Biochemist: The target is a DUF91 domain-containing protein from a Candidatus Bathyarchaeota archaeon.

Target sequence: MREAVLANPSLIEEGFKPISFEKKVKPGFIDVYGVDSKGRLVVVELKRSPAGREAVLQLARYLESLKGEAGRKIRGILAAPGLRKGAQKMLEKLDMEYKHLDPKLCFETLRKWKHRKISDYFKKTAAD

Starting minibinder: DEEERERRRAIEIIIAILSLNPEVAELFDDMDDDPSEEEWEKLFEAVYKAYKKESGSDISKEALREGFPEFYRFFFE

Here is the predicted structure of the unmutated complex.
């Protein structure tokens, strides 16, 4: 899923720009760290299966670890194919967001991305 | 205040265990939105057992339990 977001950051949202992948913080590693179109910092937690309450808490711990670094509010987005019971309520309580992101769409994005890159390379080389 | 500081630390420990320990996390994820006292006590016991195993015990079981009412109010109310 991280590779798909690298290839097409709009899988998260329009104008999203990744800064770092697997960013190390005290409680662990942030899957995707970036900036939105308004310049706000964004932390993204990626799940390949429907996300439960524990995934929401994991995202919350990452946001808390970064508060002193930015000195401002940081957006938290949980990207998963679905939410398990209670996860939506916890996201709302913590003022965090859910983005539907399916592993199948990620796979298709990577396939198209690799194909385009290779094709563009050969066209450029052939034109010479 | 010392009691509030200790309660806050207990909540941090609870959240860390719930996010990092797979067995405790699954128990939490499967819990009802309106959990019974039995479900809640089962969760607490799982959290304490995991904490004691992982970090050696610098917080008492009683002190850790005092973090649970505030945790419950915030996430389940």
């Amino acid at each position: 899923m991280r590779e798909a977001v690298l290839a097409n950051p709009s899988l998260i949202e329009e104008g999203f720009k990744p800064i770092s992948f697997e960013k190390k913080v005290k409680p662990g590693f942030i899957d995707v760290y970036g900036v939105d179109s308004k310049g706000r910092l964004v932390v993204v937690e990626l799940k390949r299966s429907p996300a439960g309450r524990e995934a929401v808490l994991q995202l919350a711990r990452y946001l808390e670890s970064l508060k002193g670094e930015a000195g401002r509010k940081i957006r938290g987005i949980l990207a998963a194919p679905g939410l398990r019971k209670g996860a939506q309520k916890m996201l709302e309580k913590l003022d965090m967001e859910y983005k539907h992101l399916d592993p199948k769409l990620c796979f298709e994005t990577l396939r198209k991305w690799k194909h385009r890159k290779i094709s563009d390379y050969f066209k450029k080389t052939a034109a010479d | 205040d010392e009691e509030e500081r200790e309660r806050r630390r207990a909540i941090e420990i609870i959240i860390a265990i719930l996010s990092l320990n797979p067995e405790v996390a699954e128990l939490f994820d499967d819990m009802d939105d309106d959990p019974s006292e039995e479900e809640w006590e089962k969760l607490f016991e799982a959290v304490y057992k995991a904490y004691k195993k992982e970090s050696g015990s610098d917080i008492s079981k009683e002190a850790l339990r005092e973090g649970f009412p505030e945790f419950y109010r915030f996430f389940f109310e």

Structural biologist: Nothing here is measured; every structure and every effect on binding is a computed prediction.

Biochemist: Where does a binder with E26D and D33S stand relative to the starting design?

Structural biologist: Behind it, by prediction. E26 in helix 2 forms a salt bridge with target R84, and loop residue D33 forms one with target R53. Aspartate shortens the first side chain and serine removes the second charge, so either could matter, but the mutant cannot be placed reliably.

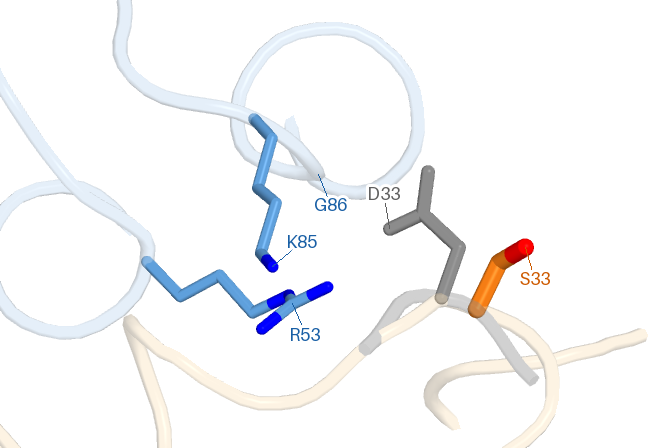
D33S near target R53, K85 and G86, overlaid on the earlier pose, with the old side chain gray, the new one orange and target residues blue. Here and below, any dashes link polar atoms that lie close in one sampled model; only those that persist from model to model count as bonds in the text.

Biochemist: If the working design, still the starting sequence, acquires D29F, which way does binding move?

Structural biologist: Downward, the prediction says. D29 in helix 2 hydrogen-bonds to the target backbone at R53 and E54 and pairs with R84. A phenyl ring can do neither, which may be why no dependable binding arrangement emerges.

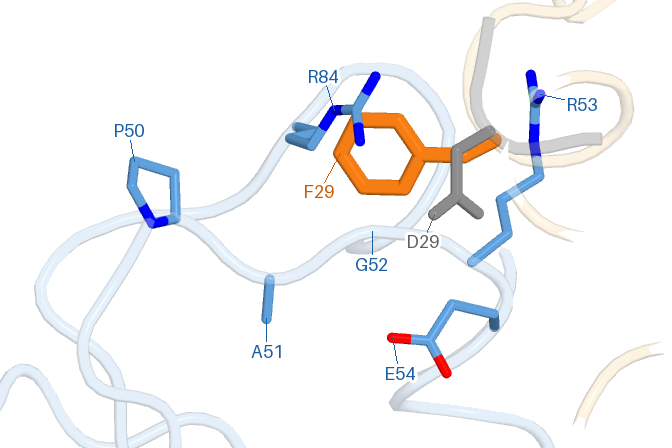
D29F overlaid on the earlier pose, near target G52, R53, E54 and R84.

Biochemist: Consider A25L with D32E. Do they raise, lower or preserve binding?

Structural biologist: They are predicted to lower it. A25 in helix 2 rests against target E54, while loop residue D32 grazes target R53 and K85. Leucine may crowd the alanine's spot, but the mutant's position is uncertain and neither substitution is isolated.

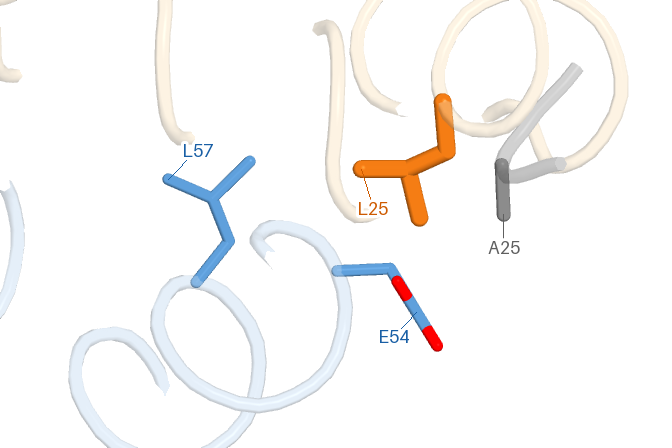
A25L beside target E54 and L57.

Biochemist: How does D29N alter the interaction?

Structural biologist: It is greatly enhanced in the model, and this becomes the working design. Aspartate sits close to the like charge of target E54. Asparagine keeps both hydrogen bonds to the target backbone and adds one to E54 itself. Trading repulsion for a hydrogen bond apparently outweighs losing the R84 salt bridge and binder F76's backbone bond to target K89.

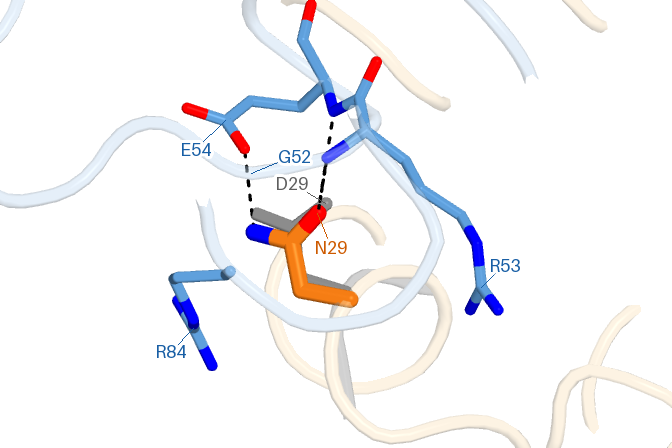
D29N among target G52, R53, E54 and R84.

Biochemist: Where does F28Y stand against the working design?

Structural biologist: Far behind, as predicted. F28 in helix 2 lies against target R53, L57 and M90. Tyrosine gives up M90 and meets E54, while in binder helix 1, L18 and S19 come away from the target, though E12 gains a salt bridge to R61. The hydroxyl may fit this largely greasy patch poorly and shift the binder.

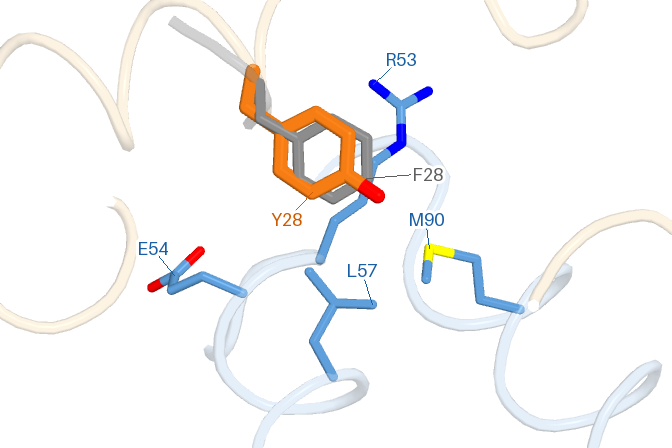
F28Y with target R53, E54, L57 and M90.

Biochemist: Suppose it acquires F71Y, F74Y and E77Q. Which way does binding go?

Structural biologist: Sharply downward, in the prediction. In helix 4, F71 touches target L57, and F74 touches K93 and L94. Y71 loses its contact and Y74 only brushes K93, while position 77 stays marginal. Hydroxyls plausibly suit these leucine contacts badly, though the substitutions cannot be separated.

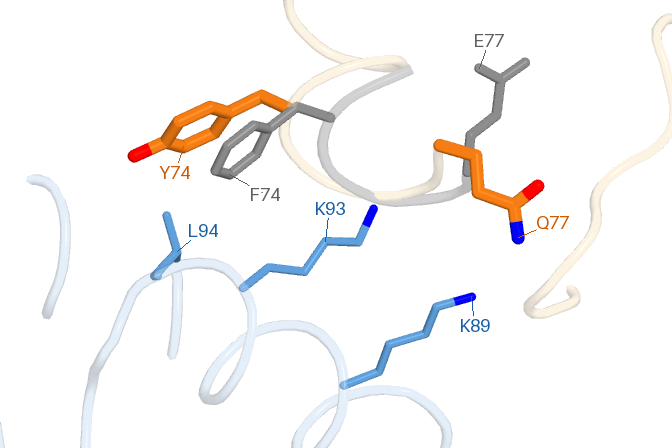
F74Y and E77Q near target K89, K93 and L94.

Biochemist: Consider F28L with M31L. What happens to binding?

Structural biologist: It is predicted to rise, and both are carried forward. Both positions keep their backbone hydrogen bonds to target R53. L28 still leans on R53 but no longer reaches L57 or M90. Those losses don't explain a gain, and the credit could belong to L28 or to L31 in the following loop.

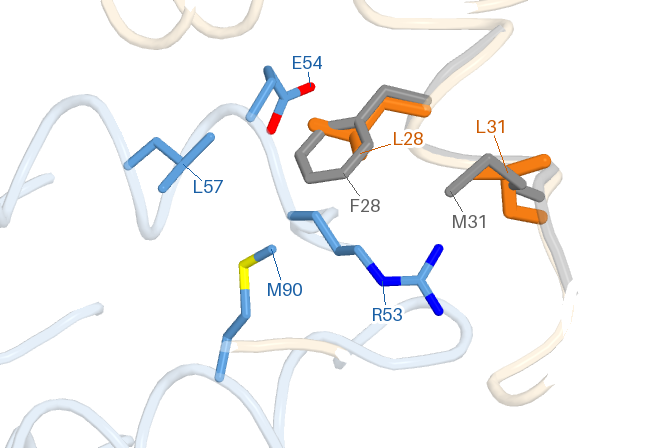
F28L and M31L with target R53, E54, L57 and M90.

Biochemist: How do I15V, K61R and F74M alter the interaction?

Structural biologist: They leave it about the same in the model, so the working design stays. V15 in helix 1 meets target L57 and R61 as isoleucine does, and binder position 61 stays off the interface. M74 only skims target K93 and L94, perhaps offset by binder R73 making a backbone hydrogen bond to K93 and F76 reaching target M90.

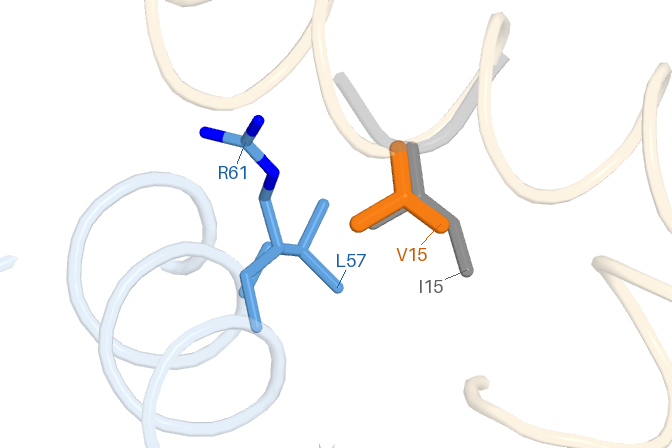
I15V against target L57 and R61.

Biochemist: Where does a mutant with L28Y, F74Y and F76P stand?

Structural biologist: Far behind by prediction, with no trustworthy placement. Both tyrosines appear in earlier setbacks. Proline also removes the helix 4 ring that lies against target R53, and may distort the backbone that bonds to K89. Any of them could contribute.

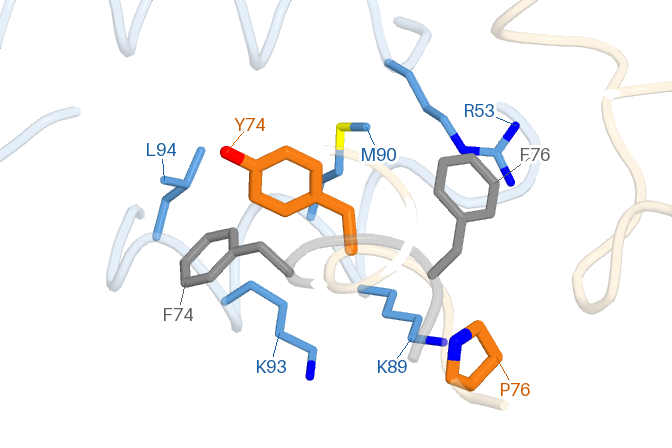
F74Y and F76P overlaid on the earlier pose, near target R53, K89, M90, K93 and L94.

Biochemist: If the working design acquires E66L, where does binding move?

Structural biologist: Probably nowhere; the prediction is about flat, and it is not adopted. This helix 4 position makes no lasting contact with the target as either residue.

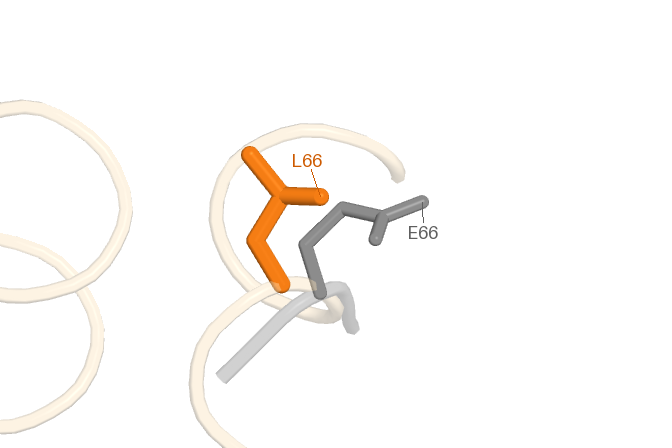
E66L, with no target residue close enough to draw.

Biochemist: Consider L20E, N29S and D30N. Is binding raised, lowered or preserved?

Structural biologist: Greatly lowered, as modelled. Serine loses N29's hydrogen bonds to target R53 and E54, probably because it is too short. N30 swaps the salt bridge to target R84 for a hydrogen bond and loses the backbone bond to K85. E20 in helix 1 pairs with target R61, but binder I15 and F71 leave L57. Blame may be shared.

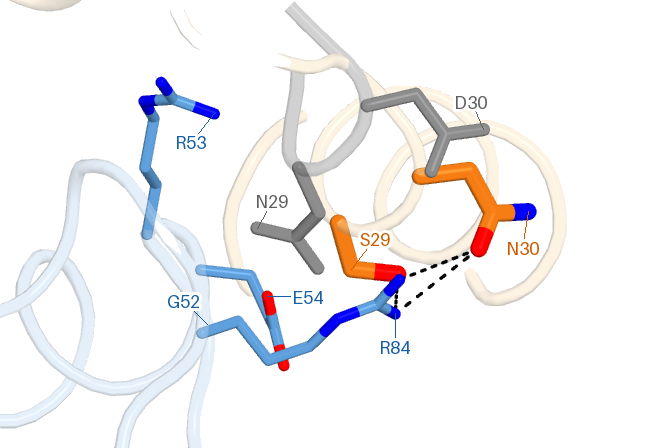
N29S and D30N near target G52, R53, E54 and R84.

Biochemist: How do L20E and S57T alter the interaction?

Structural biologist: It is predicted to diminish. L20 only grazes target Q58 and R61, whereas glutamate forms a salt bridge with R61, and binder S19 bonds to R61 too. But N29 loses its hydrogen bond to target E54, F71 leaves target L57, and F75 leaves L94. The binder's loop position 57 stays clear of the target.

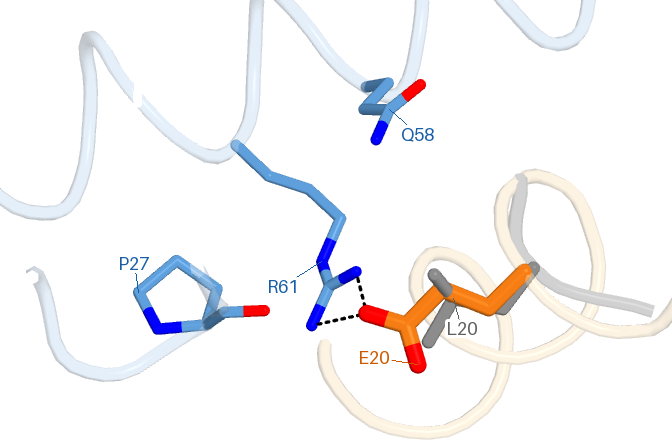
L20E near target P27, Q58 and R61.

Biochemist: Where does the L18Q, L20V and F76W mutant stand?

Structural biologist: Far behind in the prediction. Q18 puts a polar amide against target L57, where helix 1 had leucine. V20 loses touch with the target, and W76 keeps the phenylalanine's contacts. Binder S19 leaves L57 and Q58, and N29 loses its E54 hydrogen bond. I suspect Q18, but nothing isolates it.

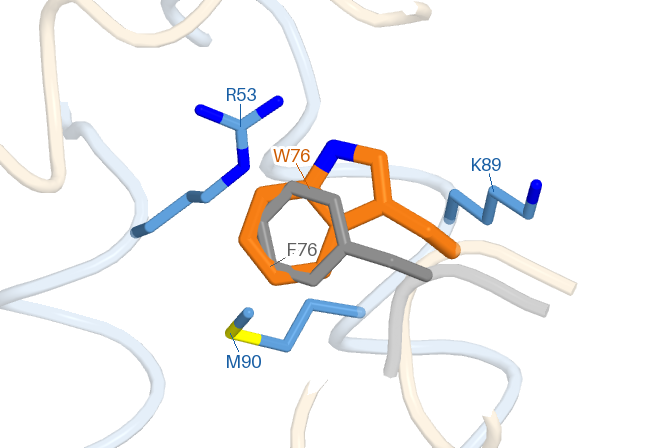
F76W with target R53, K89 and M90.

Biochemist: Suppose the working design acquires L31N, D33E and F76E. Which way does binding move?

Structural biologist: Steeply downward, the model says, and the binder has no convincing position. All three original residues engage target R53: L31 through its backbone, D33 by a salt bridge and F76 with its ring. Altering them together may undo that grip, even with another acid offered to the arginine.

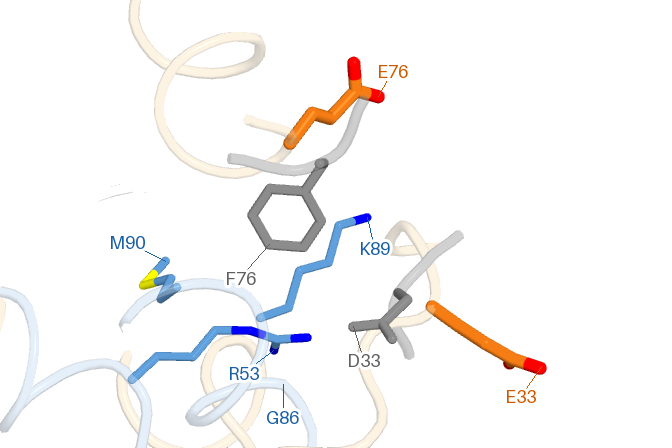
F76E and D33E overlaid on the earlier pose, near target R53, G86, K89 and M90.

Biochemist: Consider L20E with K52V. What do they do to binding?

Structural biologist: They lower it, by prediction. Binder position 52 in helix 3 is away from the target. E20 again pairs with target R61, while N29's hydrogen bond to E54, D30's backbone bond to K85 and F71's contact with L57 all disappear.

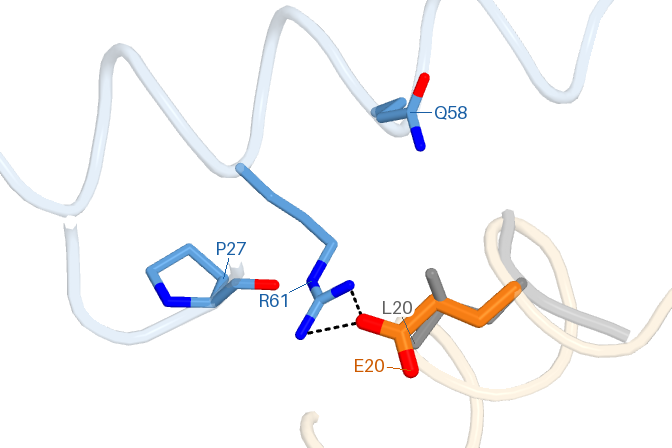
L20E with target P27, Q58 and R61.

Biochemist: How does L20E alone alter the interaction?

Structural biologist: It is diminished in the model, so this substitution could account for the last mutant's decline by itself. The salt bridge to target R61 forms, but I15 and F71 leave target L57 and N29 loses its E54 bond. I infer that, in this sequence, the new pairing pulls the binder away from more useful contacts.

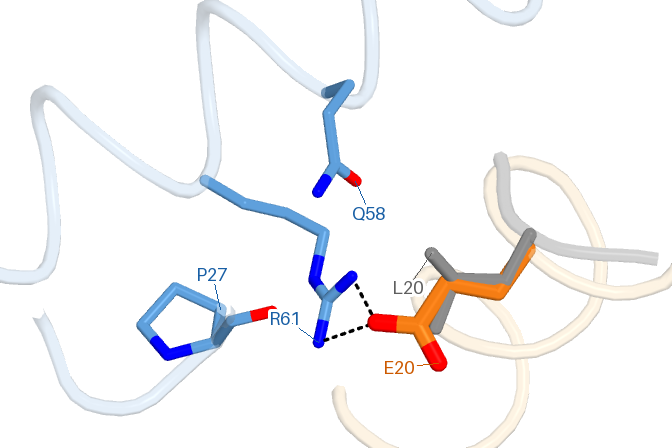
L20E beside target P27, Q58 and R61.

Biochemist: Where does a mutant with I15V, L20N and P69D stand?

Structural biologist: Ahead, by prediction, and it becomes the working design. V15 retains target L57 and R61, N20 just brushes R61, and D69 in helix 4 is off the interface, like the proline. Binder F74 even loses target L94, so the contacts don't explain the gain. Replacing proline might steady the helix, but no substitution is isolated.

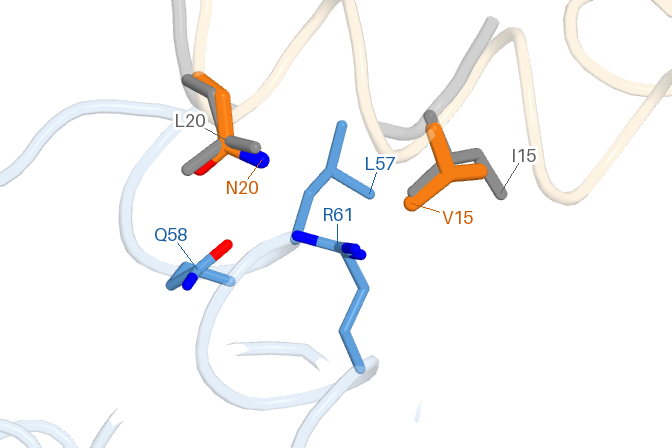
I15V and L20N near target L57, Q58 and R61.

Biochemist: If it acquires K61R and E77Q, where does binding go?

Structural biologist: It is expected to stay about flat, so neither is kept. Binder position 61 in helix 4 and position 77 at the chain's end hold no persistent target contact before or after.

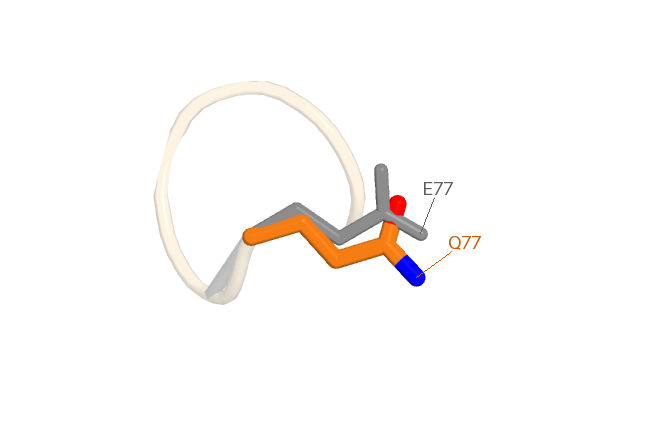
E77Q, with no target residue near enough to show.

Biochemist: Consider N20E with E70D. Do they raise, lower or preserve binding?

Structural biologist: They roughly preserve predicted binding, and the working design stands. Position 70 in helix 4 is off the interface. E20 pairs with target R61 and S19 bonds to it, this time without the losses elsewhere. The cost of glutamate here seems to depend on the surrounding sequence, but its salt bridge still brings no clear gain.

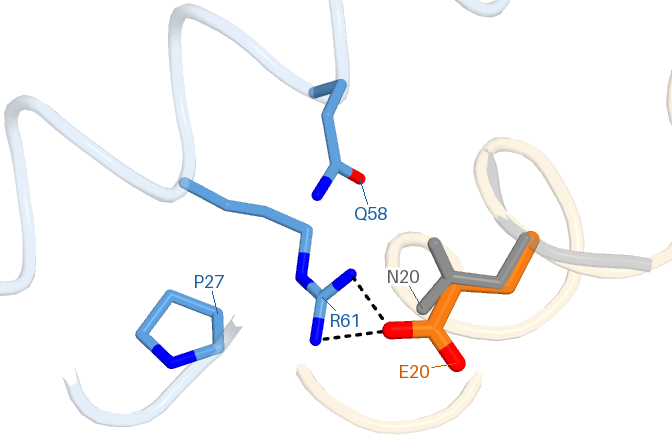
N20E near target P27, Q58 and R61.

Biochemist: Which design is best overall?

Structural biologist: The one carrying I15V, L20N, F28L, D29N, M31L and P69D. It is predicted to bind far better than the start, with a confidently modelled interface.

Final sequence: DEEERERRRAIEIIVAILSNNPEVAELLNDLDDDPSEEEWEKLFEAVYKAYKKESGSDISKEALREGFDEFYRFFFE

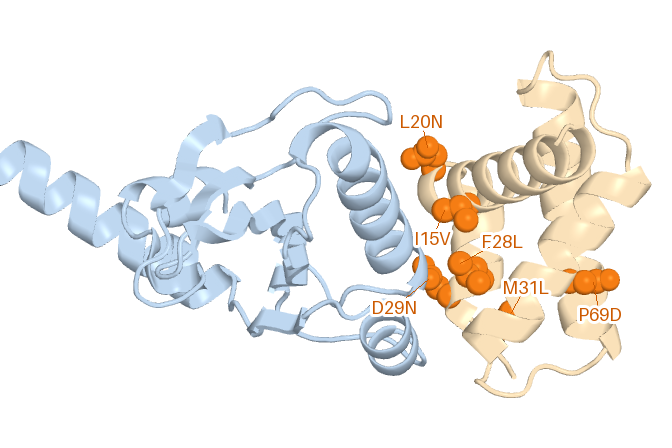
The final complex, with the target pale blue, the binder pale orange and side chains that differ from the start as orange spheres.

Biochemist: What does this target want from a binder?

Structural biologist: Most clearly, the predictions favor asparagine at binder position 29, a neutral amide that bonds to the backbone of target R53 and E54 and to E54 itself. Around it, acidic D30, D32 and D33 pair with target R84, K85 and R53, while L28, L31 and F76 also hold R53. Small A25 sits against E54.

They also favor nonpolar cover for target L57, from binder V15, L18, F71 and F75, with S19 alongside. F75 extends over target M90, K93 and L94, and F74 meets K93. Several of these preferences rest on combined substitutions, or on contacts alone.

They disfavor an acid or a phenyl ring at 29 and tyrosine at 28. Less certainly, they disfavor serine at 29 and polar groups at 18, 71, 74 and 76. A salt bridge from position 20 to target R61 gives no predicted advantage, and can come at the expense of contacts with L57 and E54.